User: The target is a bacterial HTH cro/C1-type domain-containing protein.

Target sequence: MKTKEVISELRKEYGLSQDELAEKVYVTRQAVSRWETGETIPNIETLKLLSKLFDVSINTLLGSPRKLICQCCGMPLDDSITSKEENGMFNEDYCKWCYHEGKFRYSNKEDLISYCSEHMADENWSSEQVRTYMEKLLPTLKHWK

Starting antibody Fv, numbered sequentially along each chain: VH: EVQLQESGPSLVKPSQTLSLTCSVTGDSVTSGAWSWIRKFPGNKLEYMGYIAIDGRTIYHPSLKSRISITRDTSKNQYYLQLNSVTTEDTATYYCARLDMDYWGQGTSVTVSS VL: DIVLTQSPATLSVTPGDSVSLSCRASQSVENSLHWYQQKSHESPRLLIKYVSELESGIPSRFSGSGSGTDFTLSINSVETEDFGMYFCQQGYDVLYTFGGGTKLEIK

A model of the two together, with the target as the first chain:
Amino acid sequence: MKTKEVISELRKEYGLSQDELAEKVYVTRQAVSRWETGETIPNIETLKLLSKLFDVSINTLLGSPRKLICQCCGMPLDDSITSKEENGMFNEDYCKWCYHEGKFRYSNKEDLISYCSEHMADENWSSEQVRTYMEKLLPTLKHWK
Amino acid sequence: EVQLQESGPSLVKPSQTLSLTCSVTGDSVTSGAWSWIRKFPGNKLEYMGYIAIDGRTIYHPSLKSRISITRDTSKNQYYLQLNSVTTEDTATYYCARLDMDYWGQGTSVTVSS
Amino acid sequence: DIVLTQSPATLSVTPGDSVSLSCRASQSVENSLHWYQQKSHESPRLLIKYVSELESGIPSRFSGSGSGTDFTLSINSVETEDFGMYFCQQGYDVLYTFGGGTKLEIK
Repeated sequence: MKTKEVISELRKEYGLSQDELAEKVYVTRQAVSRWETGETIPNIETLKLLSKLFDVSINTLLGSPRKLICQCCGMPLDDSITSKEENGMFNEDYCKWCYHEGKFRYSNKEDLISYCSEHMADENWSSEQVRTYMEKLLPTLKHWK
Repeated sequence: EVQLQESGPSLVKPSQTLSLTCSVTGDSVTSGAWSWIRKFPGNKLEYMGYIAIDGRTIYHPSLKSRISITRDTSKNQYYLQLNSVTTEDTATYYCARLDMDYWGQGTSVTVSS
Repeated sequence: DIVLTQSPATLSVTPGDSVSLSCRASQSVENSLHWYQQKSHESPRLLIKYVSELESGIPSRFSGSGSGTDFTLSINSVETEDFGMYFCQQGYDVLYTFGGGTKLEIK
């Protein structure tokens, strides 16, 4: 879905006219109209305002061009599980269980691996298989370098 | 998948209030926006209005004095209330997600003495 | 209040014909114009959004064009399953309206 459609649909889901949205993000109605026709894309500062207003990540506002994964645990991210900073902005690097208000839950890889081995195992994926997978994955993620 | 189902009376007397319920499954009524649409005899569609994510409502101006759209998060339902109905309100009533990609099956309402 | 006027009111055709249905808005709706099909005893179905964007699962014989105030739905080589009502709908702001509809019927 394109940025123009995402902005238009979110605005309507919140029941906002183009004038009302423009007022909330400090632009003209014509600027909103150009976004919704695809003539222009909001600048980064306006995207931050839209992100806070609509409670969606900037990645979502841009039509989800990036396939985000948690850089601590490897979990695929959507807006419902993506962490937030104290000011309410999304932190697109981490899920809400690994990162909360500037703090990481897991201080070392073994704690995380042990948790995932215990809770992600099922009939198709043994604890040993989860551990092996996590041991390969974690060194590739930003949090673990 | 989202599913919507209308329910309510099929017959209402003039001057009474028409009350309809839309039951939603597969989505939350508070994480989306939800519409009421009606089709008159003669195949004319009218967009009646919707309830937005934050609970504000948008109504067709011709209905604004008579219409109310509300929701109940505990039941995952939203409602149409249309006051002071006349025979001109006889129609098939649909609930739909705001995008109108998911519609209920519709419920026929006749306003008659 | 944005009024959408559809023409013709009824269009009688033989399967295999190509047709165009017109929708005219009383003021510019930019590209916020969508098309729906409704067959007898069914709920309306979205065909095209934003003038020309075909919905998933809709046959490629359907297409849309136009901008501003004048819009067209085209069906290339009508099939028997295409007969029914066609509505345009504007979503320019928060107050949505439908056109009066065009009935596509077998000649």

Advisor: All structures and binding outcomes here come from computation, not measurement.

User: The first step is VH Ala52→Lys/Asp54→Leu/Ile58→Asn with VL Tyr96→Glu. What happens?

Advisor: VH Ala52 rests on target Tyr14, VH Asp54 and Ile58 graze target Tyr14 and Gly15 respectively, and VL Tyr96 lies against target Lys12. Predicted affinity decreases sharply, and no reliable pose emerges. Lysine may crowd alanine's small space, though no replacement is isolated.

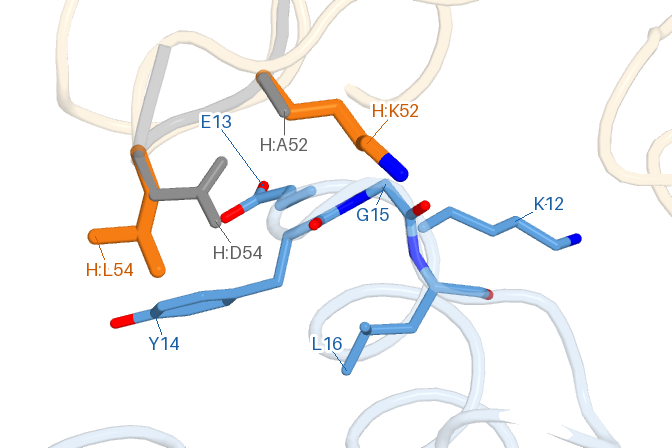
VH Ala52→Lys/Asp54→Leu near target Tyr14, with old side chains gray, new ones orange and target residues blue. Dashes in these pictures mark polar contacts in a single prediction; only those that persist from model to model count as bonds in the text.

User: What about VH Tyr50→Arg/Leu98→Phe with VL Glu30→Pro/Asn31→Ile?

Advisor: VH Tyr50 hydrogen-bonds to target Lys12's backbone, and VH Leu98 presses against Lys12 and Glu13. VL Glu30 contacts target Ser33 and Thr37, while VL Asn31 skims Lys4 and Glu36. Computed binding goes far down, leaving the pose uncertain. Arginine beside Lys12 could bring repulsion.

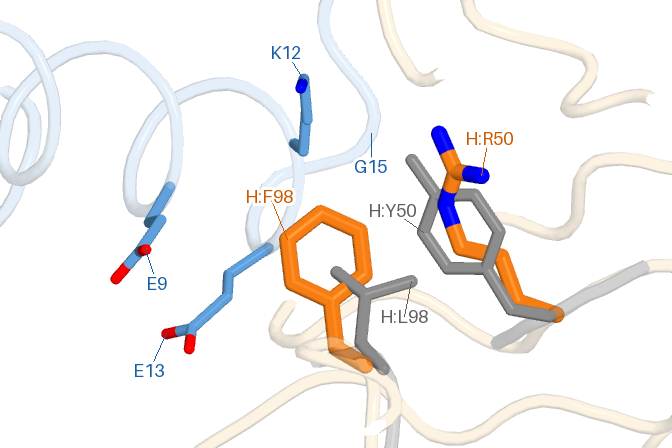
VH Tyr50→Arg/Leu98→Phe around target Lys12 and Glu13.

User: And VH Ala33→Glu/Ala52→Asp/Ile53→Gly with VL Gly91→Phe?

Advisor: The VH residues cover target Glu13 and Tyr14, while VH Ile53 and VL Gly91 make backbone hydrogen bonds to Glu13 and Lys12 respectively. The set is computed to be very unfavorable, without a trustworthy pose. The added acids plausibly repel Glu13.

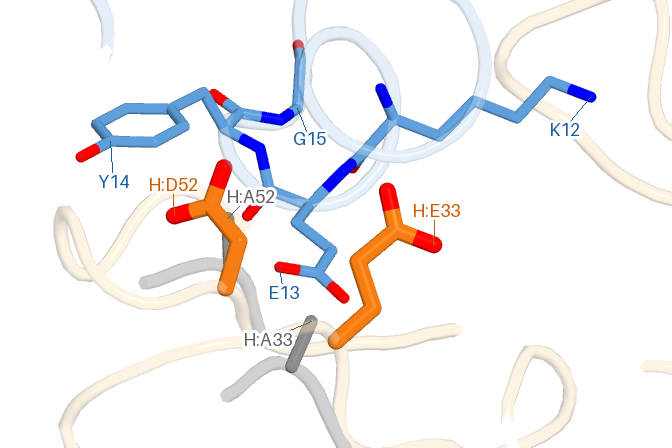
VH Ala33→Glu/Ala52→Asp beside target Glu13 and Tyr14.

User: How does VL Ser32→Gly/Gly91→Asp/Tyr96→Phe fare?

Advisor: All three sit around target Lys12, which VL Ser32 only brushes. Predicted affinity decreases greatly. With no dependable pose, the cause stays unclear.

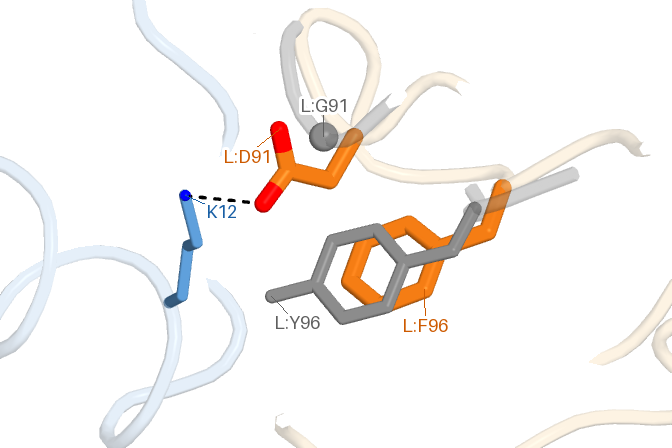
VL Gly91→Asp/Tyr96→Phe beside target Lys12.

User: What of VH Ala33→Arg/Ile53→Tyr with VL Glu30→Ser/Tyr96→Asp?

Advisor: The VH pair touches target Glu13, VL Glu30 reaches Ser33 and Thr37, and VL Tyr96 meets Lys12. Computed binding goes down steeply, with no credible placement. Arginine and aspartate could complement the target's charges, but fit may matter more here.

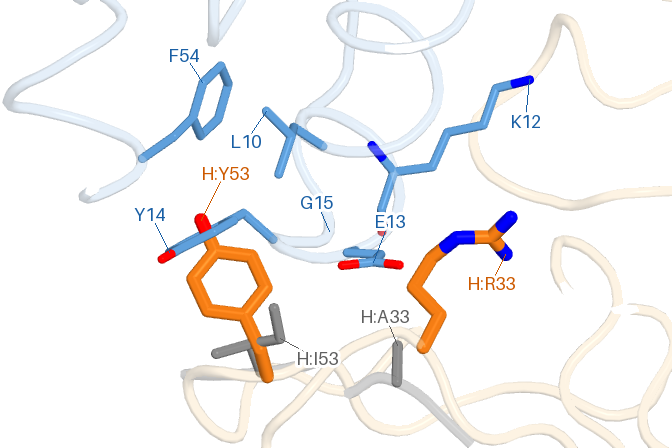
VH Ala33→Arg/Ile53→Tyr near target Glu13 and Tyr14.

User: Next is VH Ala33→Ser/Tyr50→Met/Ala52→Pro.

Advisor: These contact target Glu13, Lys12 and Gly15, and Tyr14, in that order. The step is computed to be strongly unfavorable, and the pose is unresolved. Methionine lacks tyrosine's hydrogen-bonding hydroxyl, and proline may distort CDR-H2.

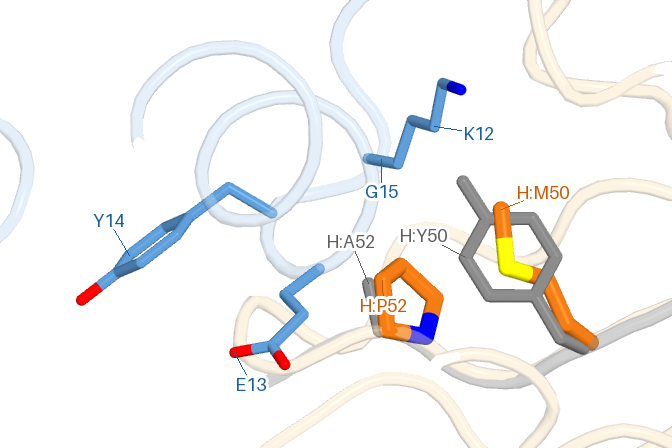
VH Tyr50→Met/Ala52→Pro along target Lys12 to Gly15.

User: What does VH Asp54→Lys with VL Ser32→Tyr do?

Advisor: The old residues only graze target Tyr14 and Lys12, respectively. Predicted affinity increases, making this the working design. VH Lys54 lies against Tyr14. VL Tyr32 hydrogen-bonds to the backbones of target Lys4 and Glu36 and contacts Glu5 and Ser8, while VL Asn31 gains a hydrogen bond to Lys4. The longer side chains probably fill unused space.

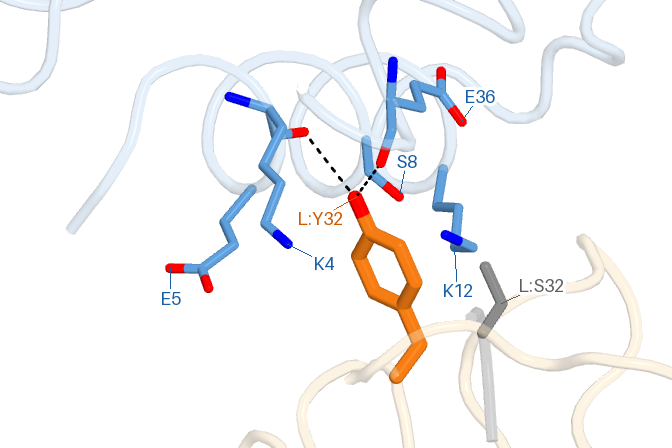
VL Ser32→Tyr among target Lys4, Glu5, Ser8 and Glu36.

User: Then VL Glu30→Asp/Asn31→Gly/Tyr32→Glu/Glu53→Ser?

Advisor: VL Glu30 touches target Thr37, VL Asn31 hydrogen-bonds to Lys4 and Glu5, VL Tyr32 has the contacts just described, and VL Glu53 sits near the like-charged Glu5. Computed binding goes up, and all four are carried forward.

VL Glu32 forms a salt bridge with target Lys12 and a hydrogen bond to Ser8, despite neighboring Glu36. VL Asp30 keeps Thr37, while VL Gly31 and Ser53 make no lasting contact. VL Lys49 and Asp93 gain salt bridges to target Glu9 and Arg11, respectively. Better charge matching likely outweighs the lost hydrogen bonds.

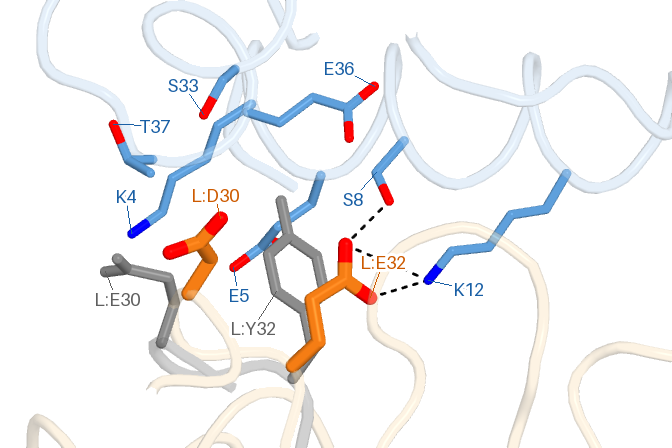
VL Glu30→Asp/Tyr32→Glu near target Ser8, Lys12, Glu36 and Thr37.

User: How about VL Asp93→Glu/Tyr96→Ile?

Advisor: VL Asp93 pairs with target Arg11 and contacts Ser17 and Gln18, while VL Tyr96 rests on Lys12. Predicted affinity decreases. Neither new residue holds a steady contact, suggesting that preserving charge or hydrophobicity is insufficient without the matching shape.

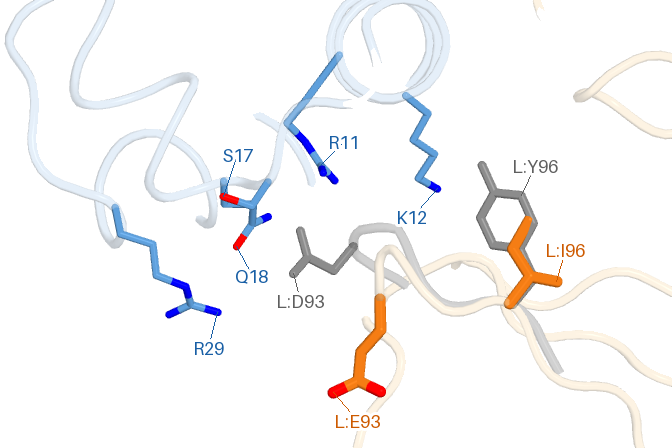
VL Asp93→Glu/Tyr96→Ile near target Arg11, Lys12 and Gln18.

User: And VL Gly91→Asp/Val94→Arg?

Advisor: VL Gly91 hydrogen-bonds through its backbone to target Lys12, and VL Val94 skims Arg11, Leu16 and Ser17. Computed binding is essentially unchanged, so the working design stays. VL Asp91 adds a salt bridge to Lys12, and VL Arg94 reaches Gly15's backbone and Glu20. However, VL Asp93 loses its Ser17 contact and backbone bond to Arg11, perhaps canceling the gains. Since VL Asp91 is tolerated here, it may not explain the fourth step's decline.

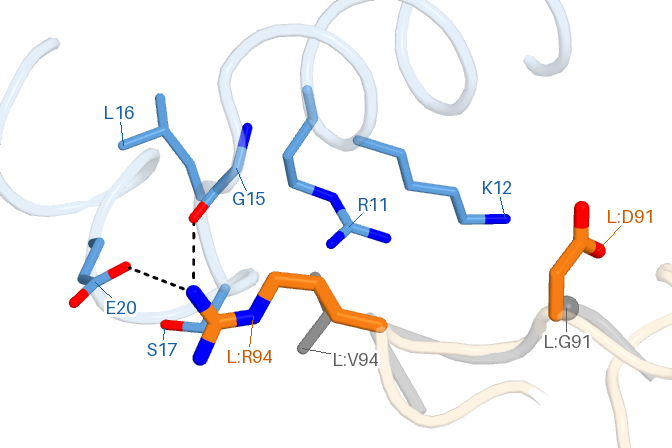
VL Gly91→Asp/Val94→Arg near target Lys12, Gly15 and Glu20.

User: What about VH Asp99→Ser with VL Gly91→Ser/Val94→Arg?

Advisor: VH Asp99 sits near target Glu9 and Glu13, both also negative, and the VL pair starts as before. This is computed to be favorable and becomes the working design.

VH Ser99 makes no steady contact, and VL Ser91 keeps the backbone bond to target Lys12. VL Arg94 hydrogen-bonds to Gly15's backbone and covers Leu16 and Ser17, though it approaches Arg11, which VL Asp93 releases. The previous step also had this arginine, so the difference probably comes from relieved repulsion at VH 99, serine at VL 91, or both.

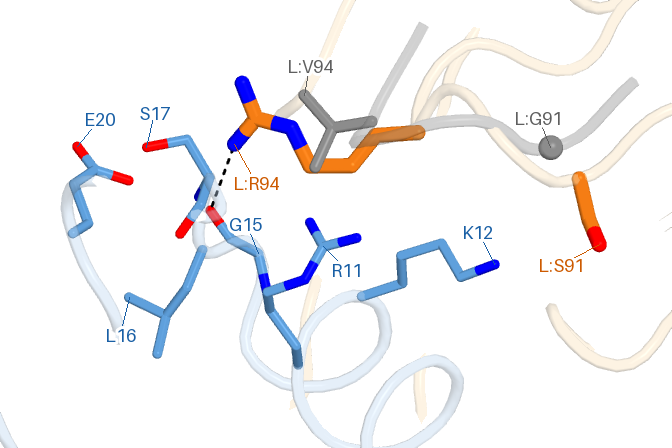
VL Gly91→Ser/Val94→Arg near target Arg11, Lys12 and Gly15.

User: Next is VH Ala52→Tyr/Ile58→Arg with VL Tyr50→Leu/Tyr96→Phe.

Advisor: VH Ala52 meets target Tyr14 and VL Tyr50 touches Glu5 and hydrogen-bonds to Glu9. VH Ile58 and VL Tyr96 lightly brush Gly15 and Lys12, respectively. Predicted affinity decreases drastically. The antibody shifts to another surface, including target Pro76, Trp97, His119 and Met120. Added bulk and the lost Glu9 bond may disfavor the original site.

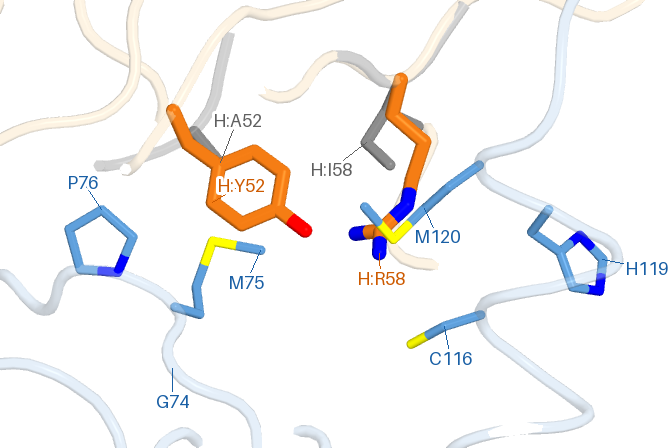
VH Ala52→Tyr/Ile58→Arg with target Pro76, His119 and Met120.

User: What does VL Asp30→Gly/Ser91→Lys do?

Advisor: VL Asp30 touches target Thr37, and VL Ser91 bonds to Lys12. Computed binding goes down. The backbone bond survives, but VL Gly30 loses Thr37 and VL Arg94 loses Leu16. A lysine beside target Lys12 may also be repelled.

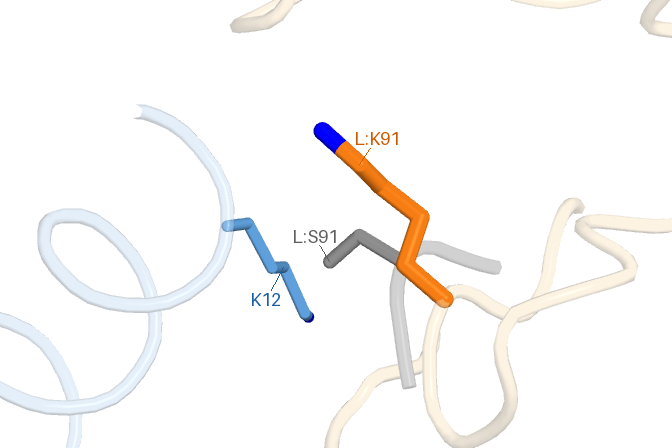
VL Ser91→Lys beside target Lys12.

User: And VH Ala33→Tyr/Ile53→His with VL Glu32→His/Tyr50→Lys?

Advisor: The VH pair contacts target Glu13, VL Glu32 engages Ser8 and Lys12, and VL Tyr50 meets Glu5 and Glu9. The combination is computed to be highly unfavorable, with no convincing pose. Losing the Lys12 salt bridge and crowding Glu13 could both contribute.

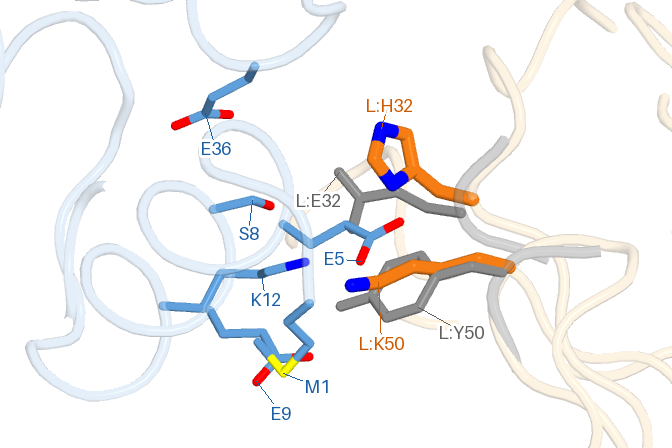
VL Glu32→His/Tyr50→Lys near target Glu5, Glu9 and Lys12.

User: How does VH Tyr50→His with VL Tyr50→Lys/Ser91→Gly/Tyr96→Phe fare?

Advisor: VL Tyr50 contacts target Glu5 and Glu9, while the others surround Lys12. Predicted affinity decreases heavily, and no pose is reliable. Glycine served at VL 91 earlier, so suspicion falls more on the tyrosine replacements.

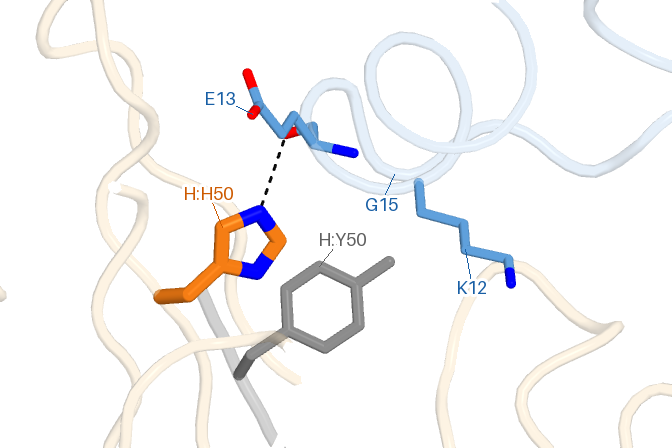
VH Tyr50→His near target Lys12 and Gly15.

User: What about VH Ile53→His/Arg56→His/Leu98→His with VL Tyr50→His?

Advisor: VH Ile53 and Leu98 cover target Lys12 to Tyr14, VH Arg56 bonds to Gly15's backbone and pairs with Glu20, and VL Tyr50 bonds to Glu9. Computed binding goes far down, without a settled pose. Histidine, short and mostly neutral, probably replaces neither arginine's salt bridge nor the aliphatic packing.

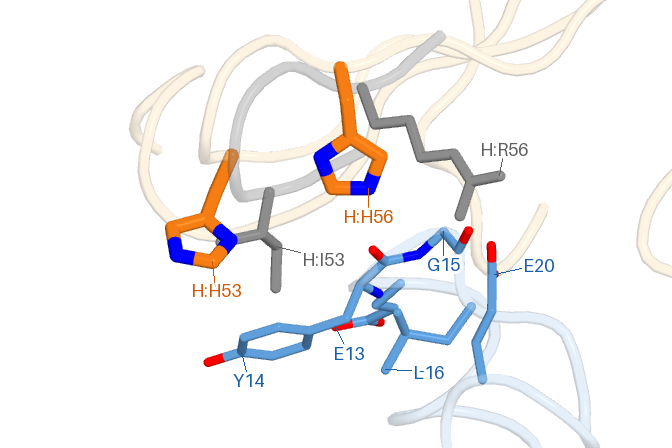
VH Ile53→His/Arg56→His near target Glu13, Gly15 and Glu20.

User: Which design comes out best, and what does this target want?

Advisor: The best carries VH Asp54→Lys/Asp99→Ser and VL Glu30→Asp/Asn31→Gly/Ser32→Glu/Glu53→Ser/Gly91→Ser/Val94→Arg. Its modeled interface is confident, and its predicted affinity is far above the start's.

Final sequence: VH: EVQLQESGPSLVKPSQTLSLTCSVTGDSVTSGAWSWIRKFPGNKLEYMGYIAIKGRTIYHPSLKSRISITRDTSKNQYYLQLNSVTTEDTATYYCARLSMDYWGQGTSVTVSS VL: DIVLTQSPATLSVTPGDSVSLSCRASQSVDGELHWYQQKSHESPRLLIKYVSSLESGIPSRFSGSGSGTDFTLSINSVETEDFGMYFCQQSYDRLYTFGGGTKLEIK

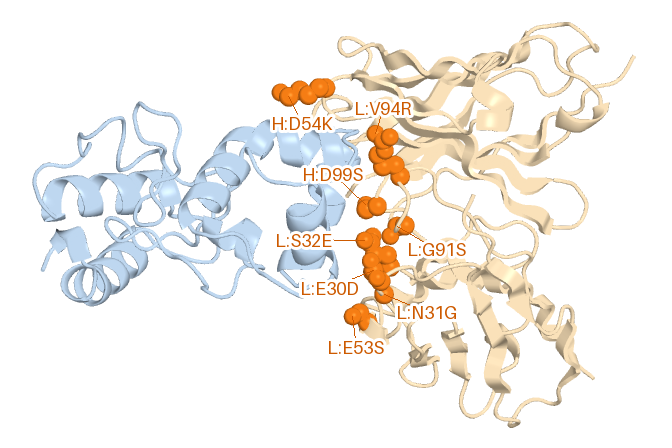
The final complex, target pale blue and binder pale orange, with side chains that differ from the start as orange spheres.

The predictions favor a close fit around target Lys12 to Gly15: small residues at VH 33 and 52, aliphatic ones at VH 53 and 98, and hydrogen bonds from VH Tyr50 and the backbones of VH Ile53 and VL Ser91. Around that core, they favor VL Glu32 pairing with target Lys12, VH Arg56 with Glu20, VL Tyr50 bonding to Glu9, and long side chains at VH 54 and VL 94 reaching Tyr14 and Leu16.

They suggest keeping VL Tyr96 and avoiding acids facing target Glu5, Glu9 and Glu13, added positive charge beside Lys12, and extra bulk at the VH alanines. Because replacements always come in groups, each single-position preference remains an inference.